Q: The starting design is a 70-residue minibinder against the serine/threonine phosphatase Stp from Bacillota.

Target: MKCAYGSNVGSLRKVNQDAYLAATIKNVDRISYVFAVADGLGGHRSGEIASRTAVDFIKNNLSGIKNYFDPEEMMSFVKSINLELKKIGDDEPARLGMATTLTMCIVDGNYLCICHVGDSRTYSITADEIIRLTKDHSLVQILVDEGKITQEEAEIHPQKNVITRALGTDNSVNVDFYRYEINPQATYLICSDGLFNMVCDQDIKTVVMENSLEDAAKKLIDLANINGGKDNITVVLFKPLEGVPNAQ

Starting binder: MRLYFKDDKERVERFLEQLKKFIEEDKIDKGSLAKLVPEADDDRAFLILYVPPETFPKFIEIIFEEYLRR

Modelled complex:
Amino acid sequence: MKCAYGSNVGSLRKVNQDAYLAATIKNVDRISYVFAVADGLGGHRSGEIASRTAVDFIKNNLSGIKNYFDPEEMMSFVKSINLELKKIGDDEPARLGMATTLTMCIVDGNYLCICHVGDSRTYSITADEIIRLTKDHSLVQILVDEGKITQEEAEIHPQKNVITRALGTDNSVNVDFYRYEINPQATYLICSDGLFNMVCDQDIKTVVMENSLEDAAKKLIDLANINGGKDNITVVLFKPLEGVPNAQ
Amino acid sequence: MRLYFKDDKERVERFLEQLKKFIEEDKIDKGSLAKLVPEADDDRAFLILYVPPETFPKFIEIIFEEYLRR
Repeated sequence: MKCAYGSNVGSLRKVNQDAYLAATIKNVDRISYVFAVADGLGGHRSGEIASRTAVDFIKNNLSGIKNYFDPEEMMSFVKSINLELKKIGDDEPARLGMATTLTMCIVDGNYLCICHVGDSRTYSITADEIIRLTKDHSLVQILVDEGKITQEEAEIHPQKNVITRALGTDNSVNVDFYRYEINPQATYLICSDGLFNMVCDQDIKTVVMENSLEDAAKKLIDLANINGGKDNITVVLFKPLEGVPNAQ
Repeated sequence: MRLYFKDDKERVERFLEQLKKFIEEDKIDKGSLAKLVPEADDDRAFLILYVPPETFPKFIEIIFEEYLRR
């Protein structure tokens, strides 16, 4: 896997409450990859603590998972993050109500699995199309699903920033689990809403397809800032290696 | 149902004021709870709103009414 990433406070904020992870997981018989974005929520720098705690928990504990493609095992892992965050928030009055989104991608063999809570997103991007692999846990997405507004109306809705799930505020949380076969022609993007609230899907596709991964990560952040930079901006790009090893 | 509202401090505070007014006018159930998390470093606020599932359709209608007034 080849990857690139970036995180920027944006143009209007003083604190970056996003966190990300890009790491390898060395198992007994193989190497797997983890990529994640967490968008932290809460005052007194609690959002920064929440998102970093989620990412650090993944980094420190994911190697203990036996089967990344078992939905019950992976959803239980994310629920453990939820309980860790809730314990911190309950024990420290300044941290009360701290929360984070989490979108975690694991690449193992030819498969991608995603654990998802909140409105960070995973995209699959090819020359032909850009596809959202995750469904936003948002108020506007409920309205779209119920047929009350179109997806286009959701993108400009004044309440588009209201999310319906986060880690850390309740003893229970519903975690979405997705499984996909890796498309060798795709570039995958995990991002926080600071990107996609400022940059439309077609412009994201164009930047990703016309640039190296490293340049694309930088240009996406720059474009989000040019278009307003209203929130923290985090991107993680990853793609399969072409012809390596080119075993013959 | 829990709703998490993160936005500019002024927008969150305006929403909270309108929510309180709707409760006073009995437009939404008094059982709905709003919790303003202490303000972020000067530029954003975070609101947790607890909406009972049975009142959520009414809450959605109110949100549409506010959207149309925009």

How does it sit?

A: Its first strand pairs with the target through a backbone hydrogen bond from binder Y4 to target I163. Binder R2, K6, D8 and R44 form salt bridges with target D170, D39, R13 and D231, respectively. Its second helix lays F56, I60 and F64 across a hydrophobic patch around target L139, I142 and L143. All structures and binding effects here are predictions, not measurements, and may be mistaken.

Q: Call the best binder so far the template. What does K6R+D43E+Y67T do to it?

A: This candidate scores about level, so the template stays. Arginine at 6 keeps the bridge to target D39 and also reaches D231 and the G40 backbone. Threonine at 67 largely loses tyrosine's contact with target H157 and P158, while binder E43 remains peripheral. A gain and a loss may cancel.

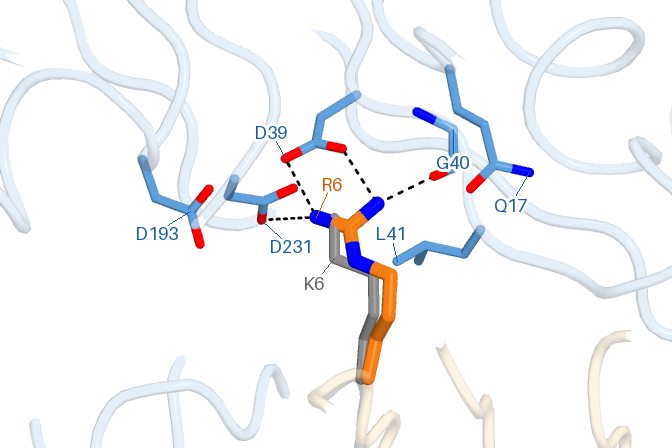
K6R beside target D39, G40 and D231, with the old side chain gray, the new one orange and target residues blue. Each close-up shows one of several predicted models, with close polar atoms joined by dashes; only those that persist from model to model count as bonds in the text.

Q: What about P38V+R44S?

A: Predicted affinity is lower. Binder R44, on the third strand, bridges to target D231 and hydrogen-bonds to V15, Q17 and N232; the short serine does none of this. Binder P38 only grazes the target, making R44S the likelier cause.

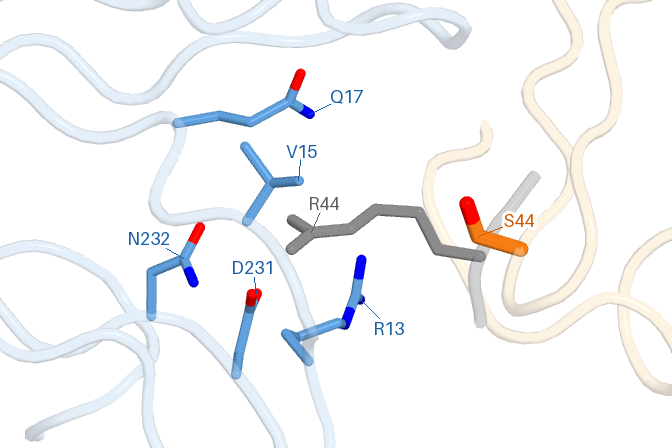
R44S near target R13, Q17, D231 and N232.

Q: And A40N+R44D+I60M?

A: It scores below the template. Aspartate at 44 pairs with target R13 but gives up arginine's polar network, and binder D8 loses its own bridge to R13. The other two edits leave their contacts unchanged, so the charge reversal looks like a poor trade.

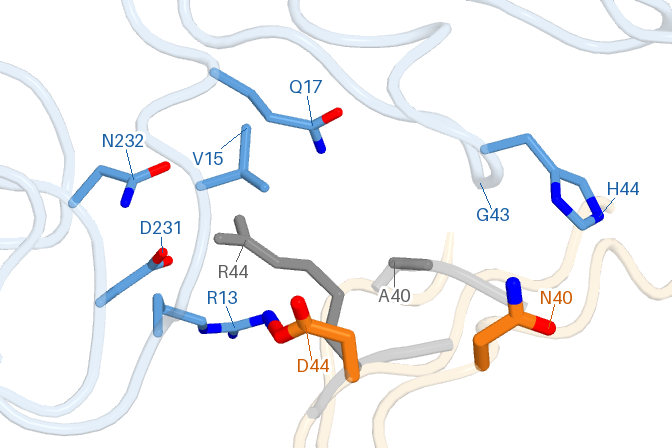
R44D and A40N with target R13, H44 and D231.

Q: How does Y4K+R11W+D43E fare?

A: It is a large predicted loss, and the binder cannot be placed reliably. In the template, Y4 lies against target I163 through A166 and T169, while binder R11 bonds to the target's P158 backbone. Replacing that ring with a charge could be costly, though no edit is isolated.

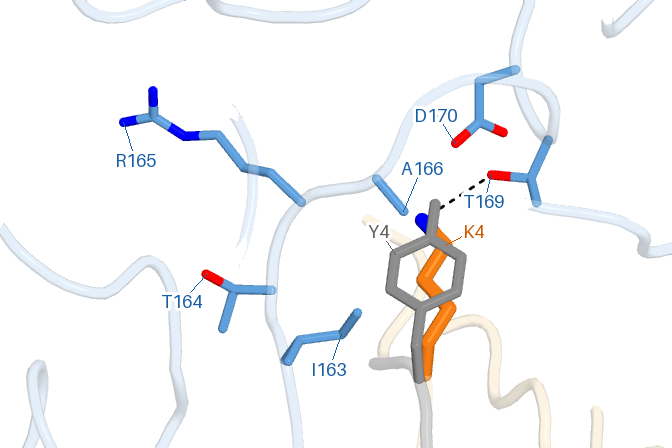
Y4K with target I163, A166 and T169.

Q: What happens with Y4H+D8N+R44A?

A: This candidate is inferior by the score. Histidine preserves the strand pairing but loses target T164, R165 and T169. Neutralizing binder positions 8 and 44 also removes the bridges to target R13 and D231. Any of these losses could contribute.

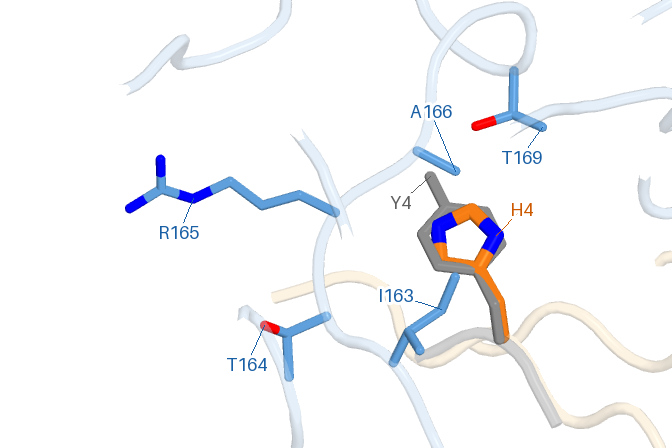
Y4H beside target I163, R165, A166 and T169.

Q: And R2T+L3R+D8A?

A: Predicted affinity is far lower, with no dependable binding position. The edits remove the side chains that bridge to target D170 and R13, and put a charge where leucine meets target V162. Together they plausibly unseat the first strand.

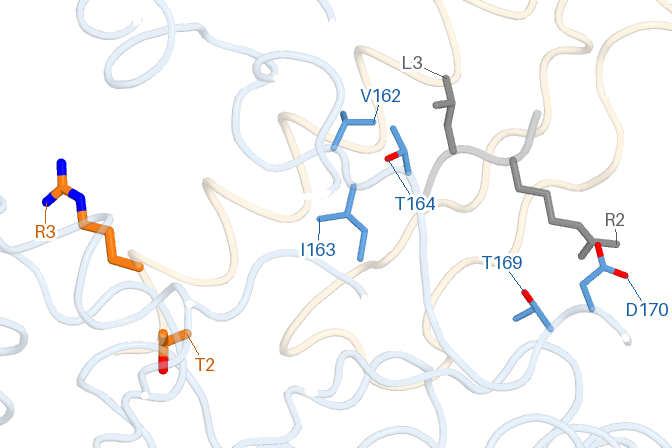
R2T and L3R, overlaid on the template's pose, near target V162 and D170.

Q: What does R11I+E39Q+R44Y give?

A: The score is essentially unchanged, and the edits are not kept. Tyrosine at 44 rests against target R13 without arginine's polar bonds, isoleucine at 11 loses target P158, and glutamine at 39 gains contact with target G43. So R44 is replaceable in this combination, perhaps because a large ring preserves useful packing.

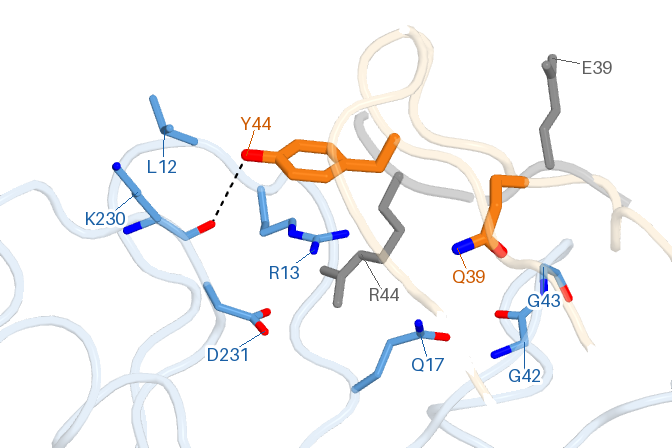
R44Y and E39Q with target R13, G43 and D231.

Q: How about V37A+E39F+D41S?

A: It scores on a par with the template, which stays. Phenylalanine in the binder's loop reaches target L96 and G97, but serine loses aspartate's contact with target V15, and alanine sheds valine's faint contacts. The added hydrophobic contact brings no evident net benefit.

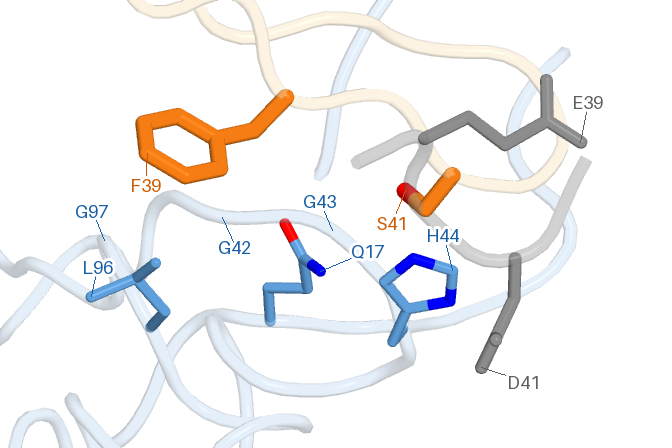
E39F and D41S near target H44, L96 and G97, with the old binder overlaid on the new pose.

Q: And L3N+R44E?

A: The pair is computed to be strongly unfavorable, and its placement is uncertain. Asparagine offers a polar group to the hydrophobic target V162, while glutamate puts negative charge where arginine pairs with target D231. Either mismatch could matter.

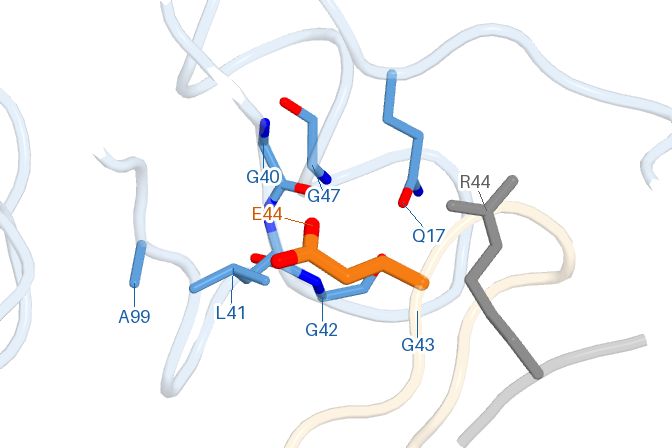
R44E, overlaid on the template's pose, with target Q17, L41 and G42.

Q: What comes of D43W+R44T+F64E?

A: It scores far below the template, with no trustworthy arrangement to inspect. Besides removing R44 and adding bulk next door, it puts an acid where binder F64 meets target L143, K148 and I149. That largely nonpolar surface may suit a carboxylate poorly.

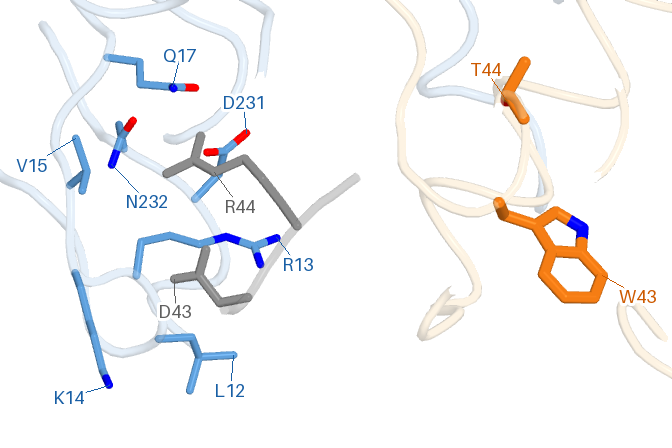
R44T and D43W, overlaid on the template's pose, near target L12, R13 and D231.

Q: What about Y4F+V51I+F64H?

A: This is a large predicted gain, and it becomes the template. Phenylalanine at 4 loses the hydrogen bond to target T169 but retains the strand pairing and most ring contacts. Nearby, binder F5 and D7 now engage target N161, and binder K6 bonds to target Q17. Histidine at 64 keeps only target K148, and binder I51 has no steady target contact. The first strand may settle better without the hydroxyl, but the credit belongs to the three edits together.

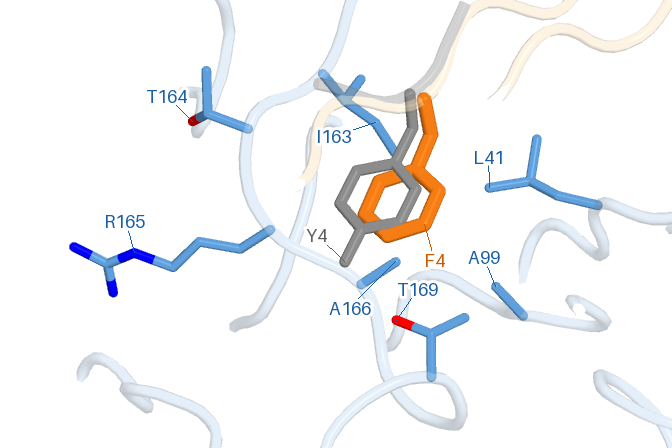
Y4F among target L41, I163, A166 and T169.

Q: How does I63V+Y67W compare?

A: It is far inferior to the new template by the score. On the second helix, Y67 lies against target I149, H157 and P158, whereas tryptophan merely brushes P158. Valine at 63 gains contact with target L139, and binder K6 loses target Q17. The two edits may reseat the helix, so tryptophan alone cannot be blamed.

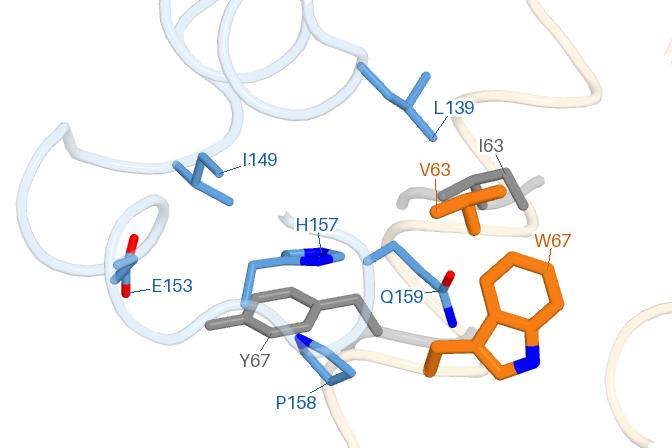
Y67W and I63V with target L139, I149, H157 and P158.

Q: And K6R+L33G?

A: Predicted affinity is higher, and both edits enter the template. Arginine keeps lysine's contacts and adds a bridge to target D231, its broad charged tip spanning that acid and D39 despite the nearby positive R13. Binder D41 replaces D8 as the partner of target R13. Binder position 33 has no steady target contact before or after, which points toward K6R. Its earlier level result comes with different companion edits and a different template.

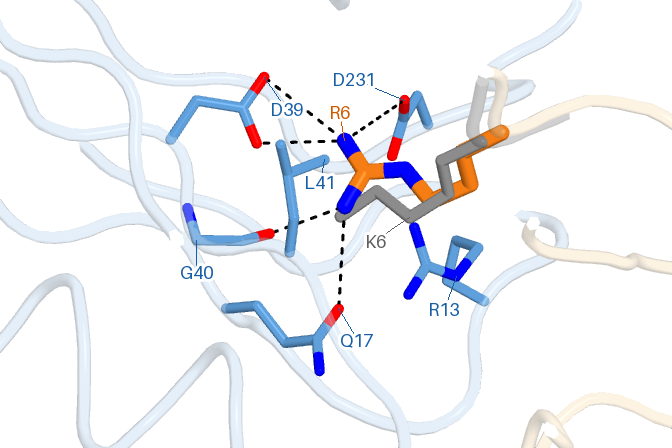
K6R among target R13, Q17, D39 and D231.

Q: What does P38I+D43E do?

A: It brings a large predicted loss. Glutamate in the binder's loop gains hydrogen bonds with target R13 and K14, while binder L3 and F5 lose target T164 and N161, respectively. The contacts do not readily explain so large a drop; losing proline's rigidity might reshape the loop.

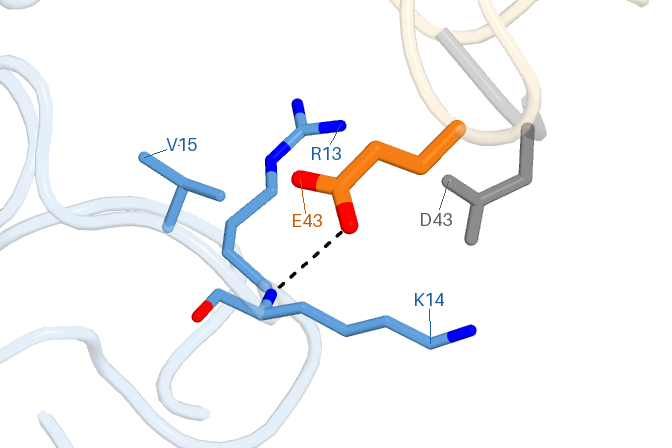
D43E near target R13, K14 and V15, with the old binder overlaid on the new pose.

Q: And D41Q+I60V+Y67W?

A: Predicted affinity is about the same, so the template stands. Here tryptophan keeps tyrosine's contacts and extends to target E153 and I156. Valine still meets target I142, while glutamine gives up the bridge to target R13 and bonds to the L12 and K14 backbone. Broader packing may offset the lost charge pair.

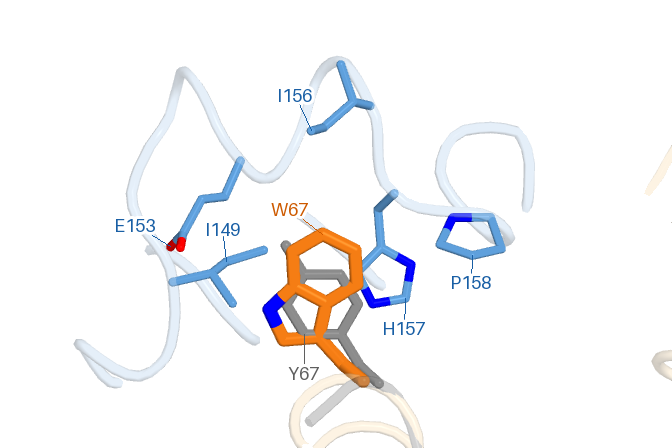
Y67W against target I149, E153, I156, H157 and P158.

Q: Which design is best overall?

A: The one carrying Y4F+K6R+L33G+V51I+F64H. It scores far above the start, and its interface is predicted with confidence.

Final binder: MRLFFRDDKERVERFLEQLKKFIEEDKIDKGSGAKLVPEADDDRAFLILYIPPETFPKFIEIIHEEYLRR

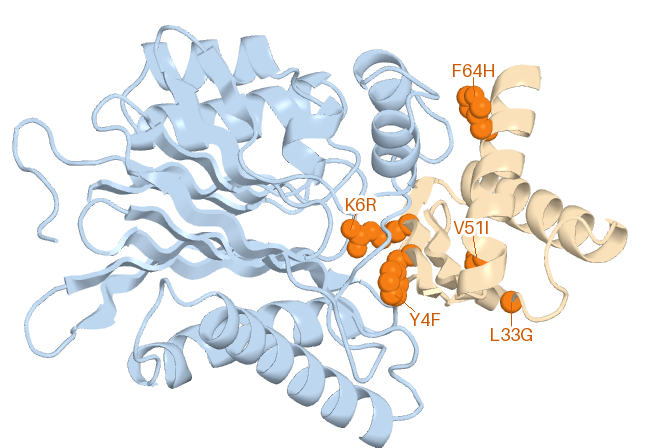
The final complex, with the target pale blue, the binder pale orange and side chains that differ from the start as orange spheres.

Q: What does this target want from a binder?

A: The predictions favor a first strand paired with target I163, carrying hydrophobic L3 and F5 against target V162 and a phenyl ring at 4 beside target A166. They favor positive side chains facing the target's acids: R2 for D170, R6 for D39 and D231, and R44 for D231, though tyrosine at 44 is tolerated in one combination. Acidic loop residues at binder 39 and 41 complement target R13 but appear replaceable. On the second helix, nonpolar residues at 56 and 60 cover target I142, and an aromatic at 67 suits target H157 and P158.

The predictions disfavor candidates with polar or charged replacements at binder 3 or 4, small or acidic residues at 44, an acid at 64, or a replaced P38. Each of those warnings rests on combined edits, and added contacts alone do not ensure higher predicted affinity.